The target was a DUF4249 family protein from a Cryomorphaceae bacterium, or possibly one domain of it, and the binder was a nanobody.

Target sequence: MIKRTYTLIVPLALFATSFYSCKKIDQSPDYPFTITVKTLEDSTRIQNAKVEIYVPPTIGSKVTFVASTDEKGEVSFEYDKDAVFNVRATRGSSQANSTPTYIGCTYVRLEPNKHVYQTVYIRPYDPEAPGCTL

Starting nanobody: EVQLVESGGGLVQPGGSLRLSCAASDYLSSILAMGWYRQAPGKGREFVAAIFIGDLTYYADSVKGRFTISRDNSKNTVYLQMNSLRAEDTAVYYCAAVLKSQLFGPYWGQGTQVTVSS

The two are predicted to dock like this:
Amino acid sequence: MIKRTYTLIVPLALFATSFYSCKKIDQSPDYPFTITVKTLEDSTRIQNAKVEIYVPPTIGSKVTFVASTDEKGEVSFEYDKDAVFNVRATRGSSQANSTPTYIGCTYVRLEPNKHVYQTVYIRPYDPEAPGCTL
Amino acid sequence: EVQLVESGGGLVQPGGSLRLSCAASDYLSSILAMGWYRQAPGKGREFVAAIFIGDLTYYADSVKGRFTISRDNSKNTVYLQMNSLRAEDTAVYYCAAVLKSQLFGPYWGQGTQVTVSS
């Protein structure tokens, strides 16, 4: 017979765990976002593009997040408060010059408890129209 | 092309206040952010404050609590209210703007001198 206090202990543990979990989740909003990198010319999704997320507009600002796009041309991040970030995507560089072959910039505005999606378009780097702070 | 015109600089005593203005030639709706940088003699240009779409603001640690950035969309103008000024705040203050596209810029004003001296 399974009429022992084990049945009561199990419900209490599950109840306490569920109560604790629900309470923690409901108190703090999440700020998830996904960046897609595409070519400006034909909107081709670009794998292995470097995506830098940084606090604007700062000369010499430290990057808050950095990662490379996956095979779908996507990279995802999560933050813990309202923010507007600069997004810089680059592909390629020469050994004699740190200048990337392709560059693009945009911004992303985060929203509480809403997954935000933003696309950055990269184009060949042009030193006469750099667009982004490098 | 965006043109930026700064005004409001001048000479002020330590502890005093000044209000800088930056008028933009384009509607602010095309601008992602406007902000202020400063350059003291013999120093590089450093970030002071910025205001983004949605009125999100950012400040350098050295000015937090003393400086306030704001904007008036009807006048295409961004303001920097500078309170409790110190000698180390002496610099040329430059307005900067970044367009939503970020294919062009950042754009810079020509600067306004702020001097904090007794």
């Amino acid at each position: 017979m399974i009429k022992r206090t084990y049945t009561l202990i199990v419900p209490l543990a599950l109840f306490a765990t569920s109560f604790y979990s629900c309470k923690k989740i409901d108190q703090s909003p999440d700020y998830p976002f996904t960046i897609t990198v595409k070519t400006l010319e034909d909107s081709t999704r670009i794998q292995n593009a470097k995506v830098e997320i940084y606090v604007p507009p700062t000369i010499g600002s430290k990057v808050t997040f950095v990662a490379s796009t996956d095979e779908k041309g996507e990279v995802s991040f999560e933050y813990d408060k309202d923010a507007v970030f600069n997004v810089r995507a680059t592909r390629g560089s020469s050994q004699a010059n740190s200048t990337p072959t392709y560059i693009g910039c945009t911004y992303v505005r985060l929203e509480p408890n809403k997954h935000v999606y933003q696309t950055v378009y990269i184009r060949p780097y042009d030193p006469e129209a750099p667009g982004c702070t490098l | 092309e965006v043109q930026l015109v700064e005004s409001g600089g001048g000479l002020v005593q330590p502890g005093g206040s000044l209000r800088l203005s930056c008028a933009a030639s384009d509607y602010l709706s095309s601008i992602l952010a406007m902000g202020w940088y400063r350059q003291a003699p013999g120093k590089g240009r450093e970030f002071v404050a910025a205001i983004f779409i949605g009125d999100l603001t950012y400040y350098a640690d050295s000015v937090k609590g003393r400086f306030t950035i704001s904007r008036d969309n009807s006048k295409n103008t961004v303001y920097l209210q500078m309170n409790s000024l110190r000698a180390e705040d002496t610099a040329v203050y430059y307005c900067a703007a970044v367009l939503k596209s970020q294919l062009f810029g950042p754009y810079w004003g020509q600067g306004t001198q702020v001097t904090v001296s007794s």

Numbering runs sequentially along each chain, without an antibody scheme. The site comprised a short helical stretch from Pro57 to Ile59, strands carrying Val84, Asn86 and Tyr107, and loops around Asp82 and Thr133. Every structure and outcome here reflects a prediction model's view of the interface, and none was measured in a lab. All mutations were in the nanobody, each made on the running best.

We begin with Tyr58 to Leu, in CDR2. The starting nanobody had no reliable pose, so the tyrosine had no contacts to assign. The design ranked lower and was dropped. Its own placement was just as uncertain, leaving no structural explanation.

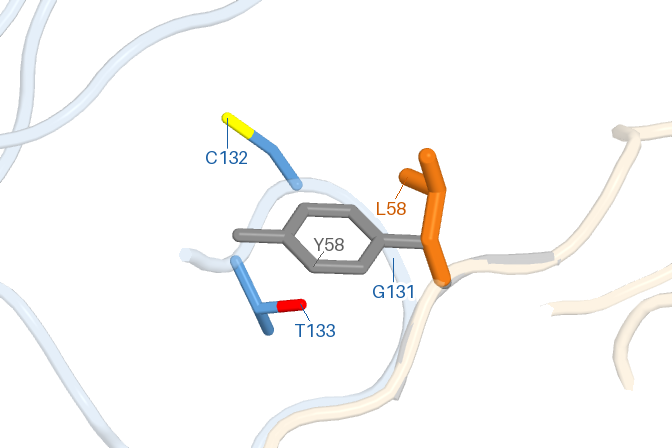
Tyr58 to Leu near target Gly131, Cys132 and Thr133, with the old binder overlaid on the new pose, the old side chain gray, the new one orange and target residues blue. The close-ups each come from a single predicted structure, whose polar contacts are dashed; the description keeps to bonds found in a majority of the models.

Next came Pro106 to Leu, in CDR3, again with no dependable contacts for the old residue. The predicted gain was large, and this became the running best. The complex now had a confident pose, with Leu106 against target Thr58. A longer nonpolar side chain may have covered the threonine's methyl group, and removing proline may also have freed the loop.

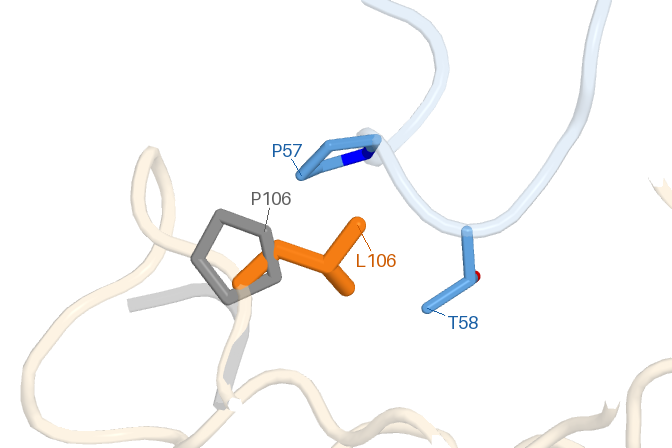
Pro106 to Leu beside target Pro57 and Thr58, with the old binder overlaid on the new pose.

Tyr58, which now rested on target Ile59, was then changed to Lys. This design underperformed badly in silico. The model could no longer place the nanobody with confidence. A flexible, charged side chain was probably a poor substitute for a broad ring against isoleucine.

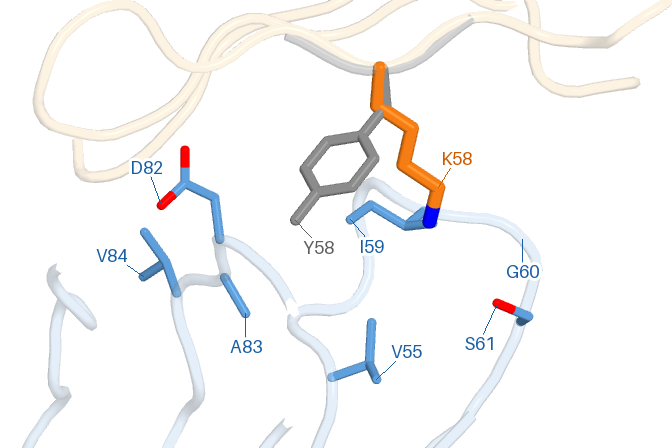
Tyr58 to Lys, overlaid on the earlier pose, near target Ile59, Gly60 and Ser61.

Also in CDR2, Phe52 was mutated to Leu. The phenylalanine had touched target Pro56, Ile59 and Val84. Predicted affinity was much higher, and Leu52 joined Leu106 in the running best. The leucine kept Pro56 and Val84 but let go of Ile59. Fewer contacts hardly explain a gain, though a smaller hydrophobic group may have let the surfaces settle together.

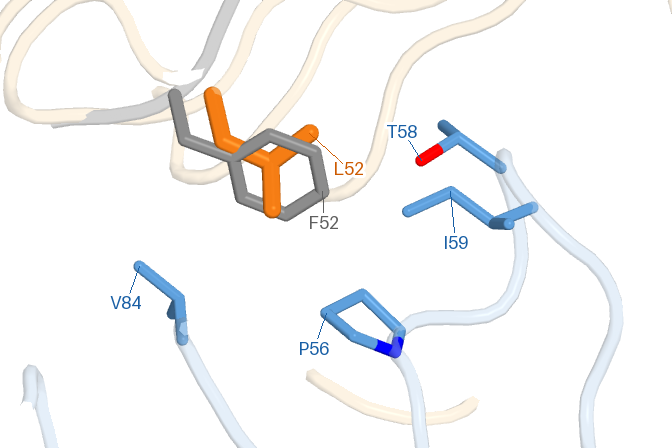
Phe52 to Leu among target Pro56, Thr58, Ile59 and Val84.

In CDR1, Gly35 had no consistent contact with the target, and it was replaced by Asn. The mutation was computed to be unfavorable. Asn35 reached target Thr58, but the nanobody's Tyr37 and Leu106 both lost their packing on that threonine. The added side chain seemed to displace better partners.

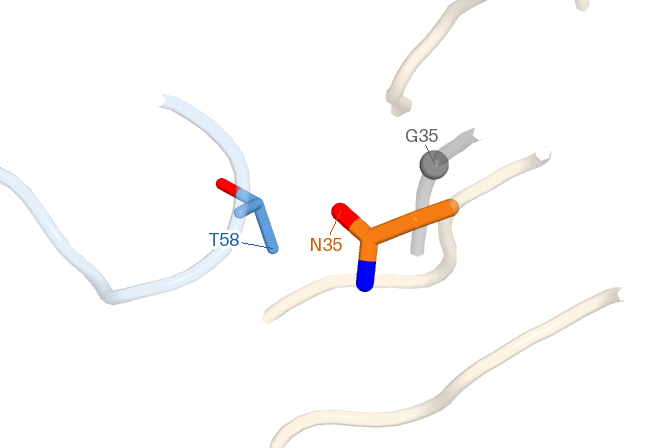
Gly35 to Asn beside target Thr58.

Another design changed the same glycine to Leu. It ranked far lower, and Gly35 stayed. The leucine only grazed target Pro57, while the nanobody's Ala33 and Val98 came away from Thr58 and its Tyr58 from Ile59. With a polar and a nonpolar side chain both disrupting their neighbors, the likely problem was lack of room.

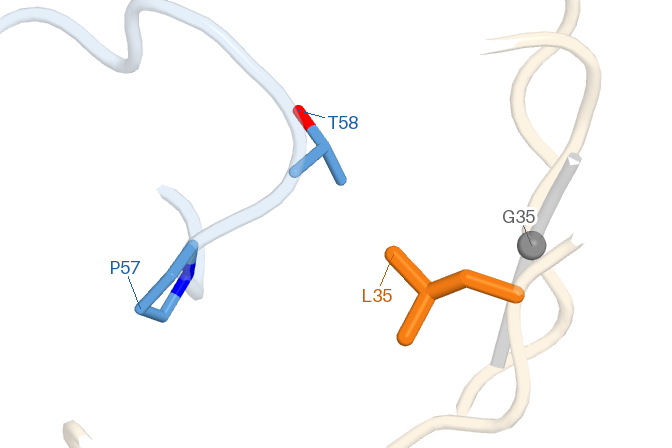
Gly35 to Leu near target Pro57 and Thr58.

Leu56 in CDR2, which lay against target Asp82 and Ala83, was mutated to Phe. The result was a large predicted loss. No trustworthy pose emerged, so the idea that the ring was too bulky for this loop remained a guess.

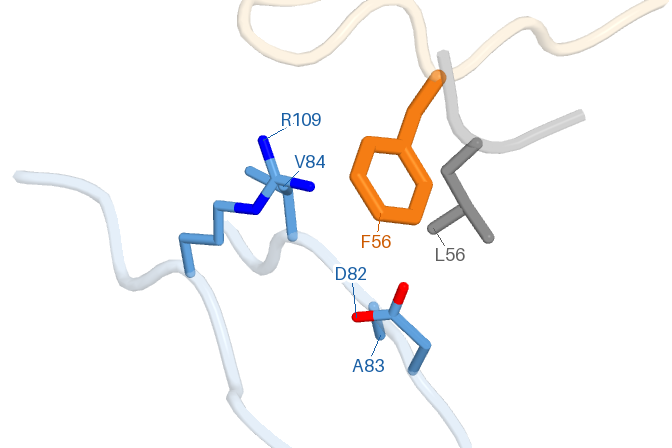
Leu56 to Phe near target Asp82, Ala83, Val84 and Arg109.

Back in CDR3, Val98 was changed to Glu. The valine had packed against target Pro57 and Thr58. This design outperformed the running best in silico and took its place. Glu98 kept Pro57, left Thr58 and formed a hydrogen bond to target Asn86. Meanwhile, the nanobody's Leu103 lost its packing and backbone hydrogen bond with Asn86, and its Leu32 left Pro56. Glutamate apparently repaid those losses by offering a nonpolar stem to the proline and a carboxylate to the asparagine's amide.

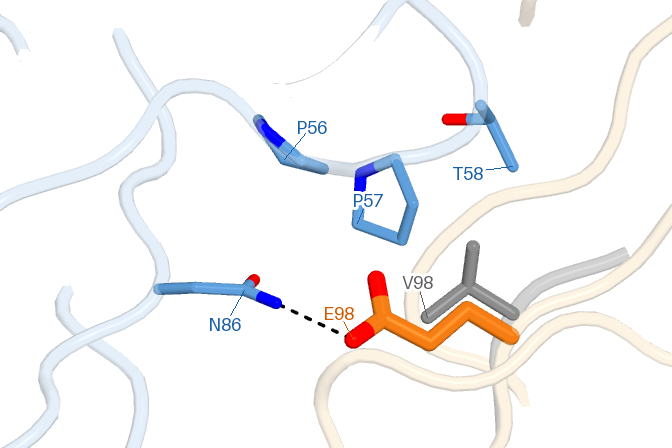
Val98 to Glu among target Pro56, Pro57, Thr58 and Asn86.

The running best now carried Leu52, Glu98 and Leu106. Its Leu106, touching target Pro57 and Thr58, was mutated to Lys. Predicted affinity was much lower. Lysine retained both contacts and added a hydrogen bond to the Pro57 backbone, but the nanobody's Ile53 separated from target Arg109. One new bond probably could not offset the cost of bringing a charge into a largely nonpolar contact.

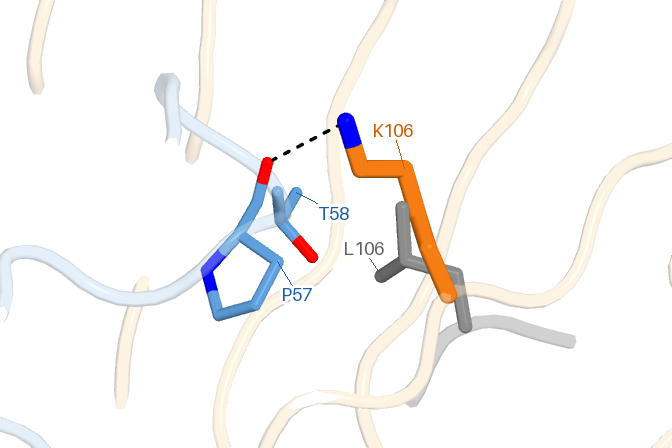
Leu106 to Lys beside target Pro57 and Thr58.

Leu56 to Phe was then tried on this newer background, where the leucine still touched target Asp82 and Ala83. The design ranked far below the running best. This time there was a pose to read: the ring kept Asp82, lost Ala83 and reached Val84 and Arg109, while the nanobody's Ile53 lost Arg109. The larger side chain appeared to intrude on its neighbor's space.

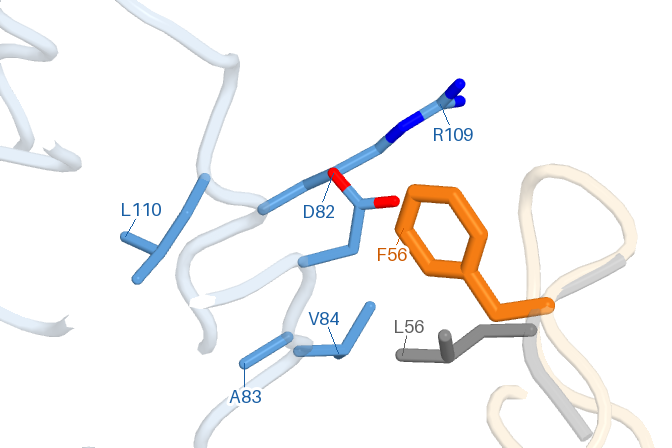
Leu56 to Phe on the Glu98 background, near target Asp82, Ala83, Val84 and Arg109.

Next was Leu103 to His, in CDR3. The leucine had packed along target Cys105, Thr106 and Tyr107, with its backbone hydrogen-bonded to Thr133. The mutation was computed to be strongly unfavorable. Histidine kept Cys105 and Thr106 and bonded to Asn86, but lost Tyr107 and the Thr133 bonds. The nanobody's Phe104 also left Val87 and Cys105, although its Leu32 and Glu98 gained Pro56. The polar ring likely pulled the loop out of position.

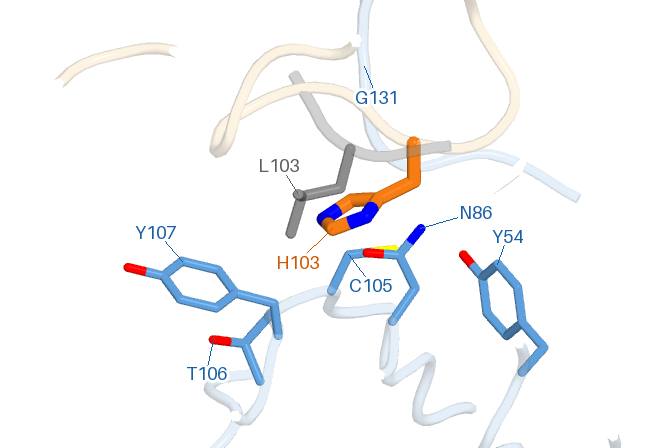
Leu103 to His near target Asn86, Cys105, Thr106 and Tyr107.

The neighboring Gln102 was mutated to Gly. The glutamine had lain against target Gly131 and made hydrogen bonds to that residue's backbone and to Thr133. A large predicted loss followed. Glycine held no steady contact, and the nanobody's Leu103 slipped off target Tyr107. The glutamine had probably both gripped the target loop and steadied CDR3.

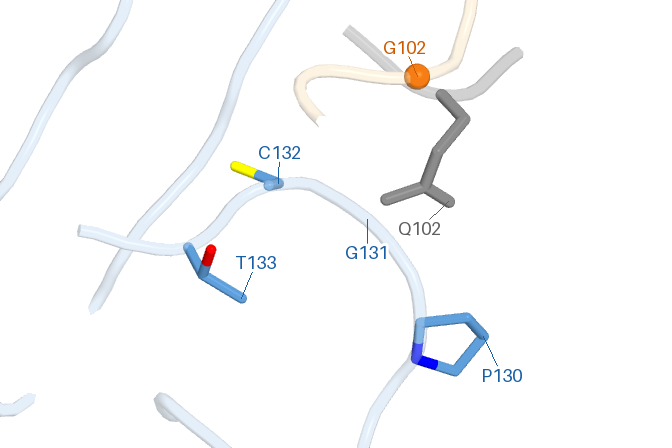
Gln102 to Gly beside target Pro130, Gly131, Cys132 and Thr133.

Glu98, with its contact to target Pro57 and its hydrogen bond to Asn86, was changed to Leu. In silico, the design underperformed by a wide margin. Leucine packed on Pro56 and Pro57 but could not make the bond, and the nanobody's Phe104 lost target Val87. Extra hydrophobic contact seemed no replacement for the polar link.

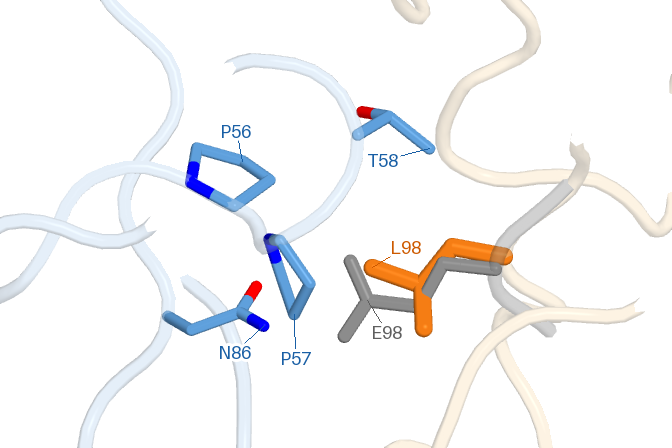
Glu98 to Leu among target Pro56, Pro57, Thr58 and Asn86.

Ser was also tried in place of Glu98, the partner of target Pro57 and Asn86. Predicted affinity was lower, though the drop was smaller than with leucine. Serine merely brushed Pro57 and Thr58, and the nanobody's Phe104 again lost Val87. However, Leu103 regained its hold on target Asn86 and Leu32 returned to Pro56, which may have softened the loss. Of the four residues seen here, only glutamate bonded to Asn86, suggesting that length and polarity mattered together.

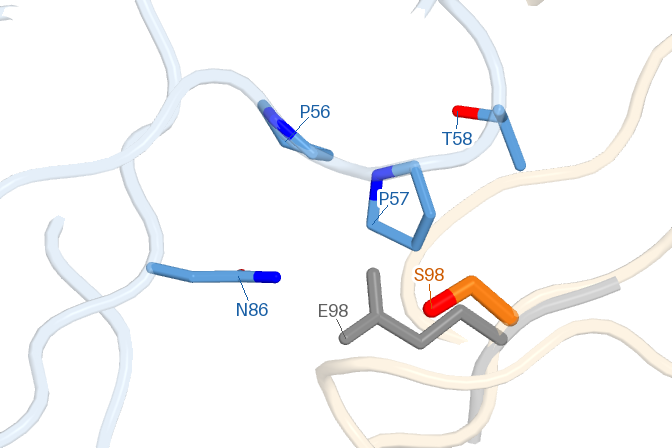
Glu98 to Ser among target Pro56, Pro57, Thr58 and Asn86.

Then came Phe104 to Tyr. This CDR3 ring had been surrounded by target Tyr54, Asn86, Val87, Arg88, Cys105 and Thr133. The design ranked much lower. Tyrosine kept only Thr133 from that set and lay against Gly131 and Leu134 instead. The pocket probably had neither room nor a bonding partner for the added hydroxyl.

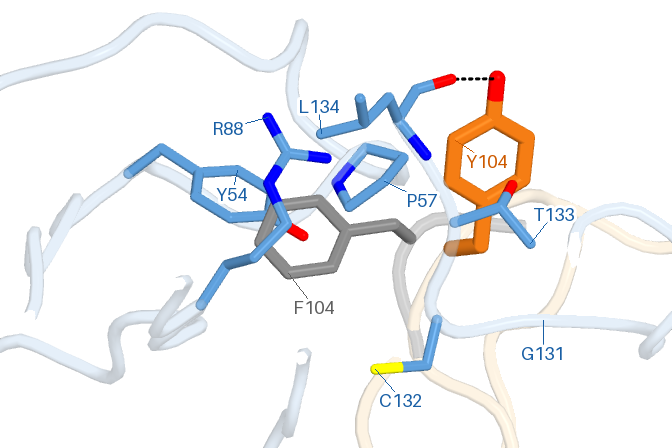
Phe104 to Tyr near target Tyr54, Arg88, Gly131, Thr133 and Leu134.

Leu103, which spanned target Cys105 to Tyr107 and bonded through its backbone to Thr133, was mutated to Pro. That brought a predicted loss. Proline still touched Cys105 and Thr106, but Tyr107 and the hydrogen bonds were gone. Its short reach and lack of a backbone NH could account for both.

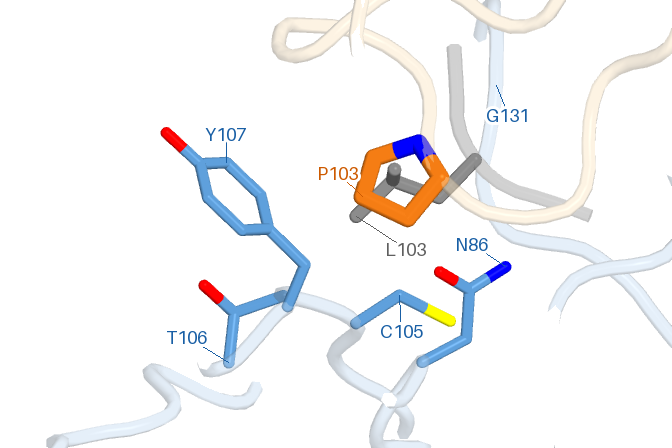
Leu103 to Pro near target Cys105, Thr106, Tyr107 and Gly131.

Another design put Phe in place of Leu103, with those same target contacts at stake. It was computed to be highly unfavorable. The ring kept Cys105 and Thr106 but missed Tyr107, the backbone bonded to Gly131 instead of Thr133, and the nanobody's Phe104 lost Val87 and Cys105. All three replacements had thus given up Tyr107 and Thr133. The two aromatic ones also disturbed Phe104, perhaps explaining their larger predicted losses.

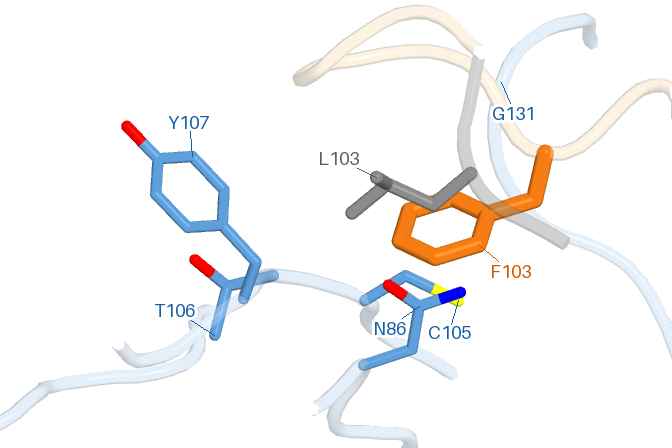
Leu103 to Phe near target Cys105, Thr106, Tyr107 and Gly131.

At the base of CDR3, Ala97 made only glancing contact with target Thr58, and it was changed to Tyr. Predicted affinity was far lower. Tyrosine did little more than skim Thr58 either, so the contacts did not explain the result. Crowding within the nanobody was one possibility.

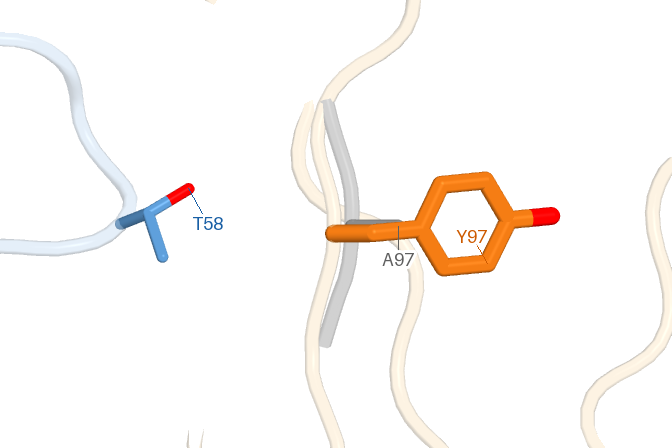
Ala97 to Tyr near target Thr58.

The best design overall therefore carried three mutations: Pro106 to Leu, Phe52 to Leu and Val98 to Glu. It ranked far higher than the start and had a confidently predicted interface.

Final nanobody: EVQLVESGGGLVQPGGSLRLSCAASDYLSSILAMGWYRQAPGKGREFVAAILIGDLTYYADSVKGRFTISRDNSKNTVYLQMNSLRAEDTAVYYCAAELKSQLFGLYWGQGTQVTVSS

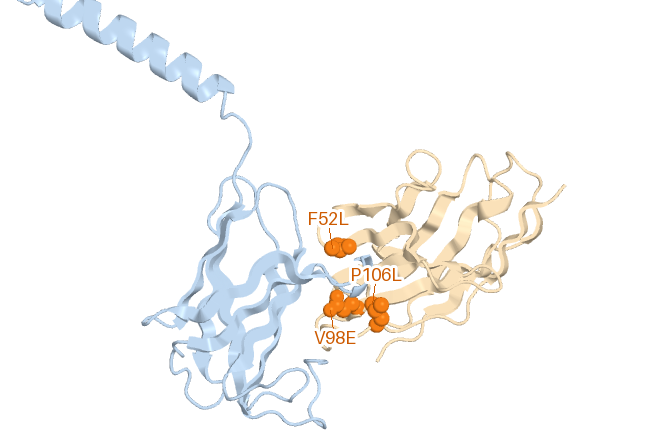
The whole final complex, with the target pale blue, the nanobody pale orange and the side chains that differ from the start as orange spheres.

So what did this target want from a binder? The predictions favored largely nonpolar cover for its Pro57 to Ile59 stretch, supplied by the nanobody's Leu106, Tyr58, Ala33 and framework Phe47, with framework Tyr37 adding hydrogen bonds to the target backbone. Around target Asp82 to Val84, they favored leucine over phenylalanine at nanobody positions 52 and 56, alongside Ile53.

In CDR3, the predictions favored a long, polar glutamate at 98 to reach target Asn86, and glutamine at 102 to bond with Gly131 and Thr133. They also favored leucine at 103 to reach target Tyr107 while its backbone held Thr133, and phenylalanine at 104 to fill the pocket by Tyr54 and Val87.

They disfavored added bulk at nanobody positions 35 and 97, lysine at 58 or 106, rings at 103 and a hydroxyl on the ring at 104. A new contact often came with a predicted loss when established ones gave way, so each mutation had to be judged along with its effect on its neighbors.